The target was the molybdopterin synthase catalytic subunit from Methanofollis.

Target sequence: MEENIMVGITHDAIDPSAPMKSRSAALAGSVVTYVGRVRAEEGSTGLSIETDVEQATDTLASIRDEAVRRYGLSCADVVHRVGEVDVGDVVLLVATGAPERDVAFEACEYIVNAVKEEKIVRKQPLLAV

Starting minibinder: MIKIKKVKYNDVVYYDDVDPEELEEFPLSLDGDMSLVVEKDGKYYAYIYYAEEKTIEVIELEN

Structure prediction before any mutation:
Amino acid sequence: MEENIMVGITHDAIDPSAPMKSRSAALAGSVVTYVGRVRAEEGSTGLSIETDVEQATDTLASIRDEAVRRYGLSCADVVHRVGEVDVGDVVLLVATGAPERDVAFEACEYIVNAVKEEKIVRKQPLLAV
Amino acid sequence: MIKIKKVKYNDVVYYDDVDPEELEEFPLSLDGDMSLVVEKDGKYYAYIYYAEEKTIEVIELEN
């Protein structure tokens, strides 16, 4: 069973602690995670996040695979939440595992920056009704 | 279960016997929370950086 790798788009809430728990027993090194949350903006309580799920999933997988090759990672998860989200909700989770912690940090930073550069989602403030 | 003690210094929370070098490796250039999980003597520890509060929490993960 290969359920330790997560790459893609979800409409469900993301548990930011899941990579720490699932990775710690399987790795002989370091696991780094990044958690991006919805921030408070003037007059907004949340966002509507939309994407082409299939295209975004392919892009996330490409970024993840390149990071694995470039940094020699033992694992890499990249999950982006879409739909209607509230301030404080997790919208991006990236986890990288490597024997050396500085490698895991560098790979995590690489993935986060690549995901943001690809602009795979569109975000709009939720309108008051 | 291992007790984890938070020690705050310059808005960074330290565990009493934590190596300061491990805490300085967090790349603060990112705009989100970050964590580092390491293994030490068969136990796993999570160093969690909270970007909004600029604090680090250290916890022991259960095996």
């Amino acid at each position: 069973m290969e359920e330790n790798i997560m790459v893609g788009i979800t409409h469900d809430a993301i548990d930011p602690s899941a990579p720490m728990k699932s990775r710690s027993a399987a790795l002989a090194g370091s696991v780094v995670t990044y958690v991006g949350r919805v921030r408070a903006e003037e007059g907004s309580t949340g966002l509507s996040i939309e994407t082409d799920v299939e295209q975004a999933t392919d892009t996330l997988a490409s970024i993840r695979d390149e990071a694995v090759r470039r940094y020699g990672l033992s694992c890499a998860d990249v999950v982006h939440r879409v739909g209607e989200v509230d301030v404080g909700d997790v919208v991006l989770l990236v986890a990288t595992g490597a024997p050396e912690r500085d490698v895991a940090f560098e790979a995590c930073e690489y993935i986060v920056n690549a995901v943001k550069e690809e602009k795979i989602v569109r975000k709009q403030p939720l309108l008051a009704v | 279960m291992i007790k984890i003690k938070k020690v705050k210094y310059n808005d960074v929370v330290y565990y009493d016997d934590v190596d300061p070098e491990e805490l300085e490796e967090f790349p603060l250039s990112l705009d989100g929370d970050m964590s580092l999980v390491v293994e030490k003597d068969g136990k796993y520890y999570a160093y969690i950086y909270y970007a909004e509060e600029k604090t680090i929490e250290v916890i022991e993960l259960e095996n």

All structures and outcomes here were computed from predictions of the binding interface, not measured.

Round 1 made the change E22I in the binder's second helix, where the glutamate had rested against target R101 and formed a salt bridge with it. The variant ranked better than the starting design and was kept. I22 still lay against R101, and binder E21 picked up the salt bridge, so the helix may have gained nonpolar contact without giving up charge pairing.

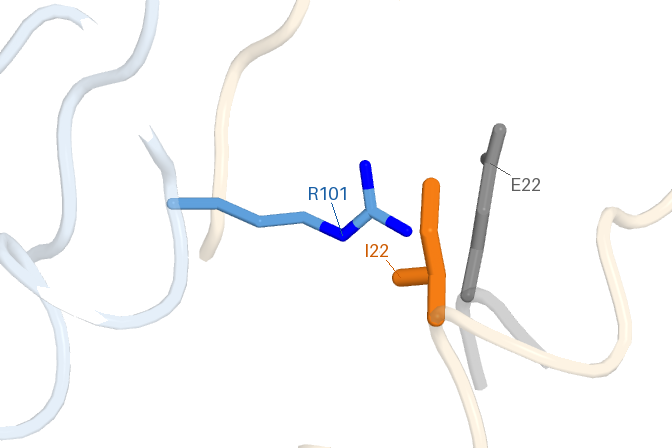
E22I beside target R101, with the old side chain in gray, the new one in orange and the target in blue. Throughout, dashed lines are the polar contacts of just the one model drawn; some don't hold up in repeat predictions, and the text doesn't count them.

Round 2 combined N10E, E25Q and A51I. Binder N10 and A51 had no consistent target contact, while E25, in the second helix, touched target F105 and paired with R101. The combination ranked better, and all three changes were carried forward. Q25 lost the salt bridge but contacted target R101, D102 and F105. A neutral amide may suit the neighborhood of acidic D102, though its contribution was not isolated.

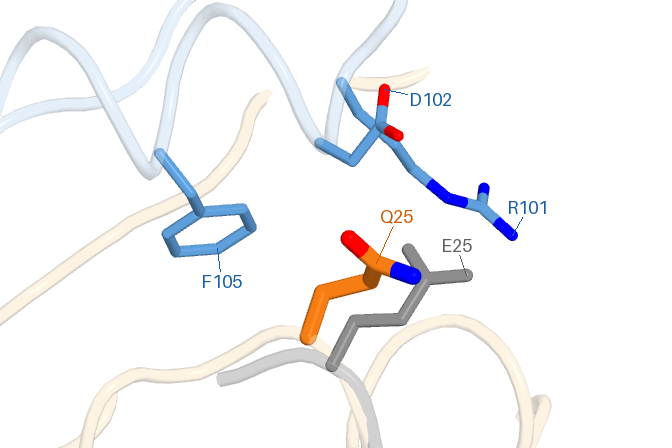
E25Q with target R101, D102 and F105.

Round 3 tried K3V in the binder's first strand, where the lysine made no lasting contact with the target. It ranked about level with the best design so far and was set aside. The valine did not engage the target either.

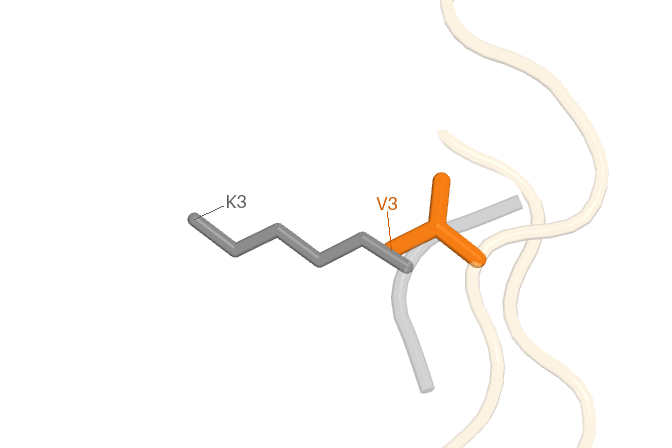
K3V, with no target residue near enough to draw.

Round 4 introduced I22D, replacing the isoleucine that leaned on target R101. The ranking hardly moved, and I22 stayed. D22 formed a salt bridge with R101 and binder E21 gained a backbone hydrogen bond to it, while binder Q25 stopped packing against it. These effects may have cancelled, suggesting that either charge pairing or nonpolar contact could serve here.

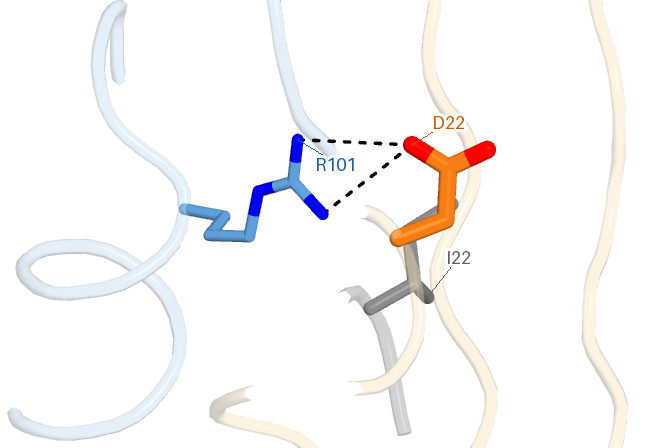
I22D next to target R101.

Round 5 tested D33I in the binder's second strand. The aspartate had paired backbone to backbone with target V35 and formed a salt bridge with target R37. This ranked worse and was dropped. I33 kept the backbone pairing and lay against R37, but could not complement its charge, a likely reason for the decline. Elsewhere, binder E52 gained a salt bridge to target R39, and binder I22 lost its packing against target R101.

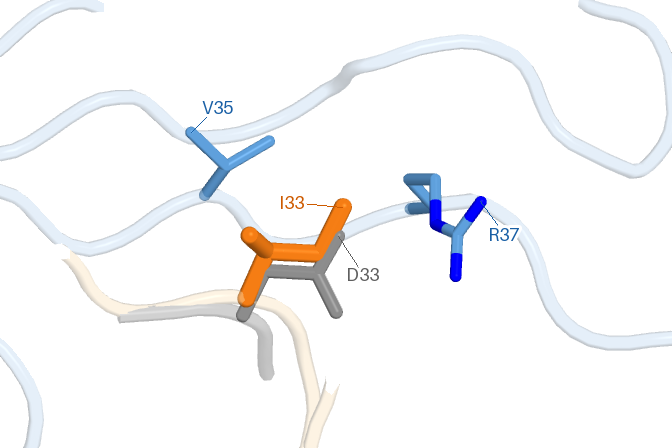
D33I with target V35 and R37.

Round 6 brought together F26I, D33N and M34V. Binder F26, in a loop, had rested on target F105; in the second strand, D33 engaged target V35 and R37, and M34 touched target Y34 and F105. The result ranked far worse and was discarded. I26 only grazed F105, N33 kept the backbone pairing without the salt bridge, and V34 retained both aromatic partners. Poorer cover of F105 and the missing charge may both have mattered, despite some new packing elsewhere.

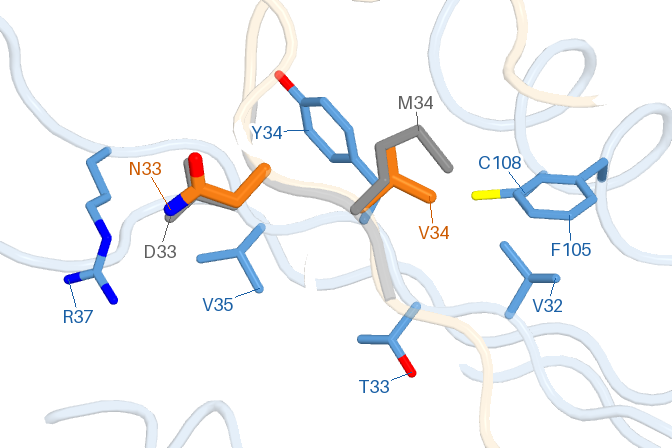
M34V and D33N among target V32, T33, Y34, V35, R37, F105 and C108.

Round 7 applied I22V, F26Y and M34Y. Binder I22 had contacted target R101, F26 target F105, and M34 target Y34 and F105. Ranking far worse than the best design so far, the variant was not kept. It could not be placed reliably on the target, so its contacts were unknown. The tyrosines might have crowded the space around F105, but no single change could be blamed.

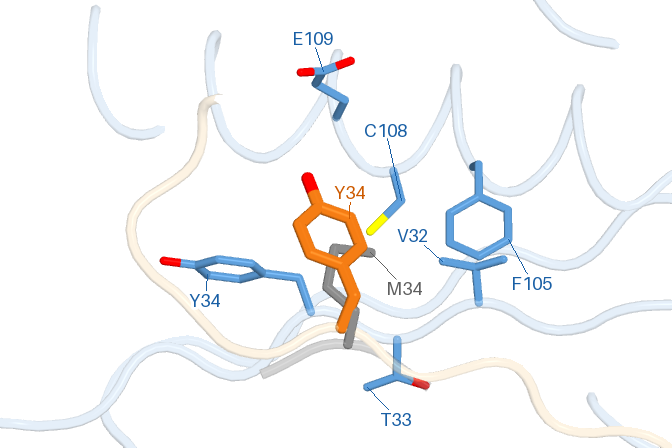
M34Y with target V32, T33, Y34, F105, C108 and E109.

Round 8 paired M34I with V38M in the binder's second strand. M34 had lain against target Y34 and F105, whereas V38 had no regular partner. The pair ranked better and became part of the best design so far. I34 packed against Y34 alone, and M38 brushed target G29, S30 and R101. These contacts did not clearly explain the gain, though a beta-branched isoleucine may have steadied the strand.

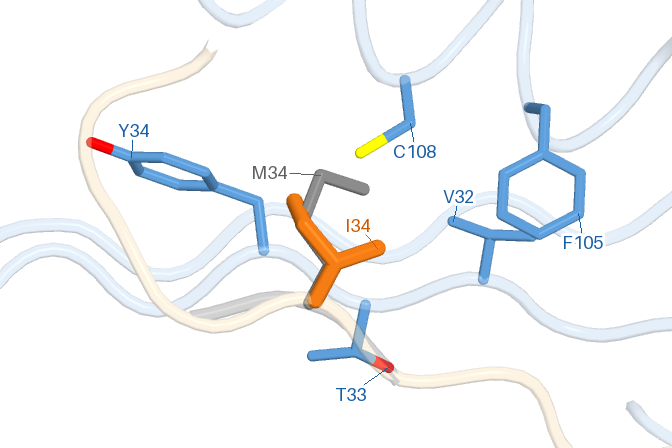
M34I near target V32, T33, Y34, F105 and C108.

Round 9 altered the binder loop with P27Y and S29R. The proline had sat against target F105 and E109, and the serine had hydrogen-bonded to E109. This version ranked far worse, and neither change was retained. The binder shifted on the target, both new residues lacked stable contacts, and binder Q25 lost its hold on target R101. The larger side chains, or the loss of proline's rigidity, probably disturbed the loop's fit.

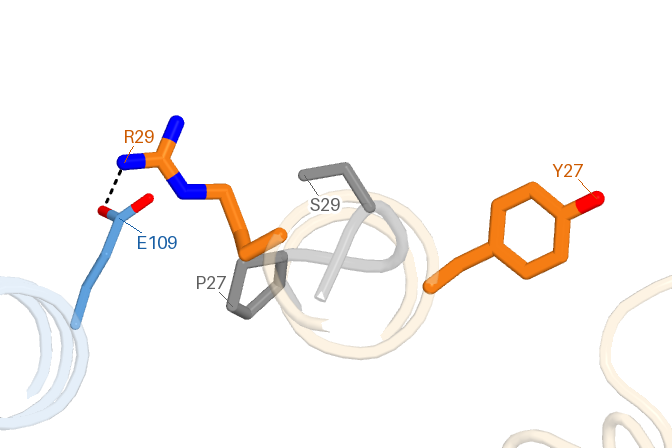
P27Y and S29R near target E109, with the old binder laid onto the new pose.

Round 10 made L30V, I34Q and Y44A. Binder L30 had nestled among target Y34, E109 and V112, I34 had touched target Y34, and Y44, in the third strand, had met target A26. Together they ranked far worse and were abandoned. The prediction gave no trustworthy binding arrangement. Each change removed nonpolar surface, which may have left too little to seat the binder.

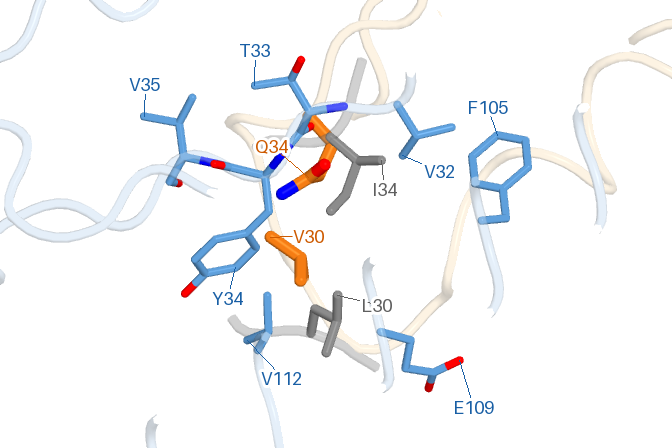
L30V and I34Q laid onto the earlier design's pose, with target residues including Y34, F105, E109 and V112.

Round 11 combined S29E, I34N and V37L. Binder S29 had hydrogen-bonded to target E109 and I34 had contacted target Y34, while V37 touched target M20 and paired with the backbone of target V31. The set ranked far worse and was left behind. The binder's placement was again uncertain. Repulsion from E109, a polar residue at a nonpolar site and weakened strand pairing were all possible causes.

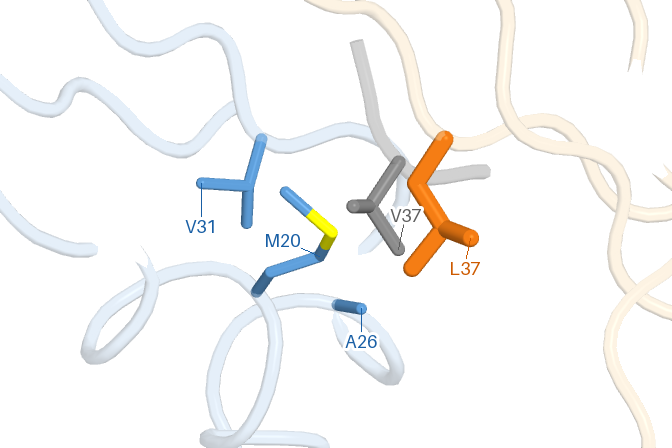
V37L laid onto the earlier design's pose, beside target M20, A26 and V31.

Round 12 tried I2K at a first-strand position of the binder with no persistent target contact. The ranking was essentially unchanged, so I2 remained. The lysine found no partner either, consistent with a position outside the interface.

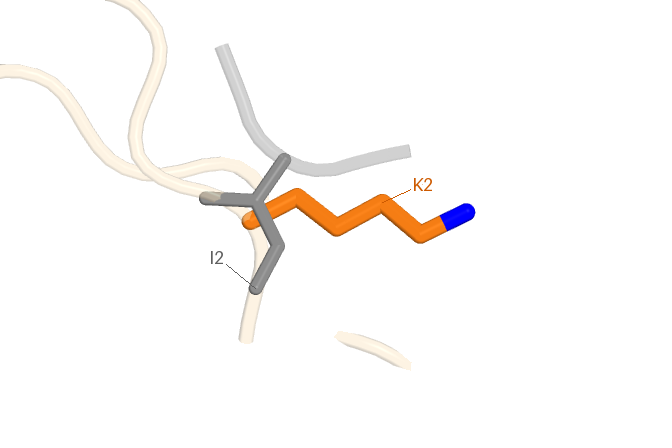
I2K, with no target residue close enough to show.

Round 13 joined K3V, D31E and Y44W. Binder K3 had no steady partner, loop residue D31 hydrogen-bonded to target Y34 and formed salt bridges with target R39 and K116, and Y44 rested on target A26. The variant ranked better, and all three changes were adopted. V3 stayed out of contact and E31 only skimmed Y34, but W44 covered target A26 and G29, and binder L30 gained backbone hydrogen bonds to target Y34 and K116. Since K3V alone had made little difference, the broader ring or the adjusted loop probably outweighed the lost salt bridges.

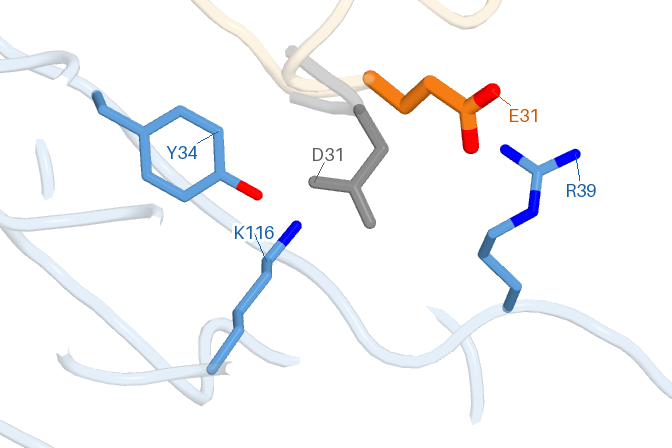
D31E with target Y34, R39 and K116.

Round 14 tested P27I, replacing the loop proline that lay against target F105. On its own, this change ranked far worse, and P27 was kept. I27 made no sustained contact, and hydrogen bonds from binder Q25 to target R101 and from binder L30 to target K116 disappeared. As in round 9, the proline seemed to shape the loop for its neighbors.

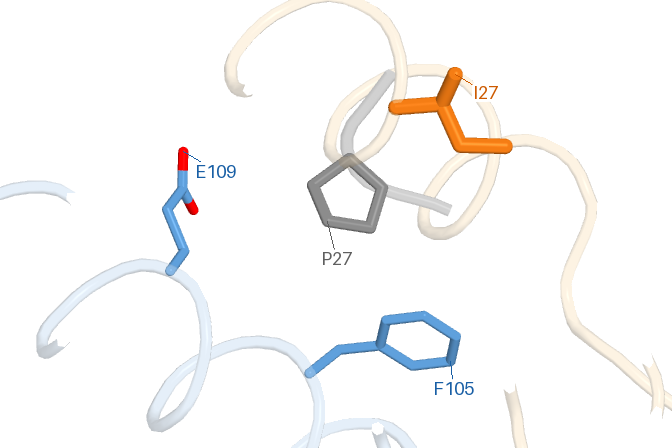
P27I near target F105 and E109.

Round 15 introduced E31I where the binder's glutamate had lightly touched target Y34. The design ranked worse and was not carried forward. I31 made a backbone hydrogen bond to Y34, so the contacts did not explain the decline. An acidic side chain may suit the nearby basic target residues even without a stable salt bridge.

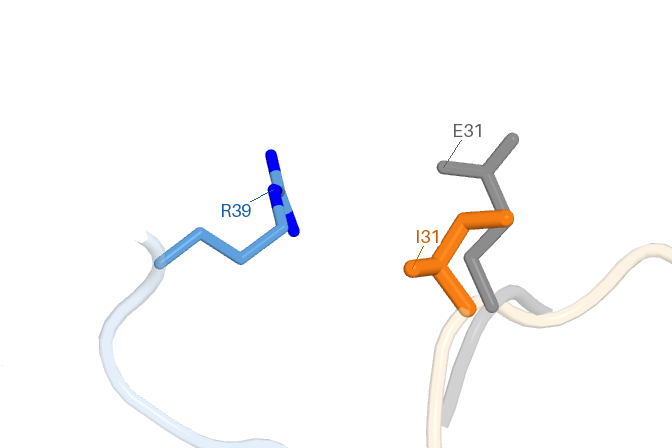
E31I beside target R39.

Round 16 paired Q25A with E31D. Binder Q25 had hydrogen-bonded to target R101 and D102 and packed against R101 and F105, while E31 just reached target Y34. The pair ranked worse, and both were dropped. A25 kept only the F105 contact. D31 regained its bonds to target Y34 and K116, and binder S29 and I34 recovered contacts, but binder L30 lost its backbone hydrogen bonds. Either the missing amide or the rearranged loop could have been responsible.

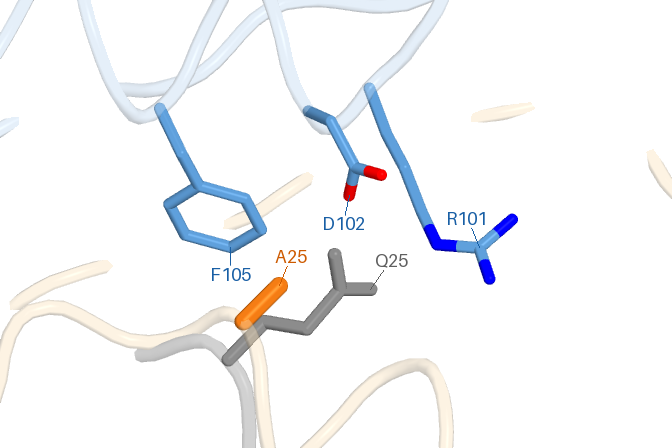
Q25A with target R101, D102 and F105.

Round 17 made I22P at the binder position that packed against target R101. It ranked far worse than the best design so far and was rejected. P22 still touched R101, and binder E21 and M38 gained contacts with it, so lost contacts offered no explanation. Proline, which lacks a backbone NH, may have strained the second helix.

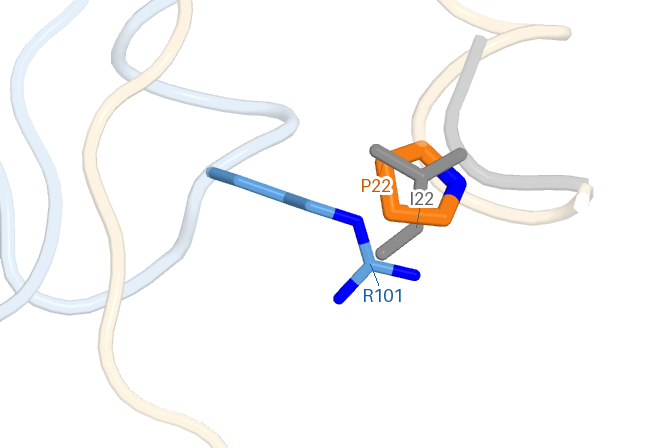
I22P next to target R101.

The best design overall came from round 13. It carried K3V, N10E, E22I, E25Q, D31E, M34I, V38M, Y44W and A51I, ranked far better than the start, and had a confidently predicted interface.

Final sequence: MIVIKKVKYEDVVYYDDVDPEILEQFPLSLEGDISLVMEKDGKWYAYIYYIEEKTIEVIELEN

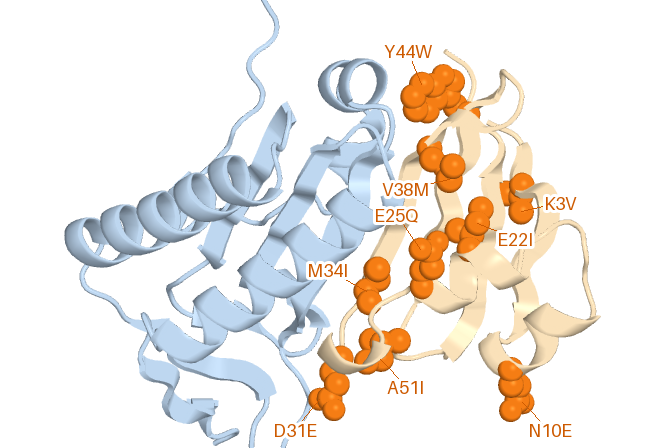
The final complex, with the target in pale blue, the binder in pale orange and side chains that differ from the start as orange spheres.

The predictions favored a binder that extended the target's sheet, with binder D33, S35 and V37 pairing with the backbones of target V35, T33 and V31, and an acid at position 33 meeting target R37. Around that strand they favored nonpolar cover: binder F26, P27 and L36 on target F105, binder L30 against target Y34 and V112, and binder V37 and L61 on target M20. Position 22 accepted isoleucine or aspartate beside target R101. Glutamine at binder position 25, glutamate at 31, isoleucine at 34 and tryptophan at 44 belonged to improved designs, though each arrived with other changes.

The clearest things to avoid in the binder were replacing P27, placing proline at 22, and exchanging the acids at 31 or 33 for isoleucine. Combinations that altered F26, shortened L30 or made position 34 polar were also predicted to fare poorly.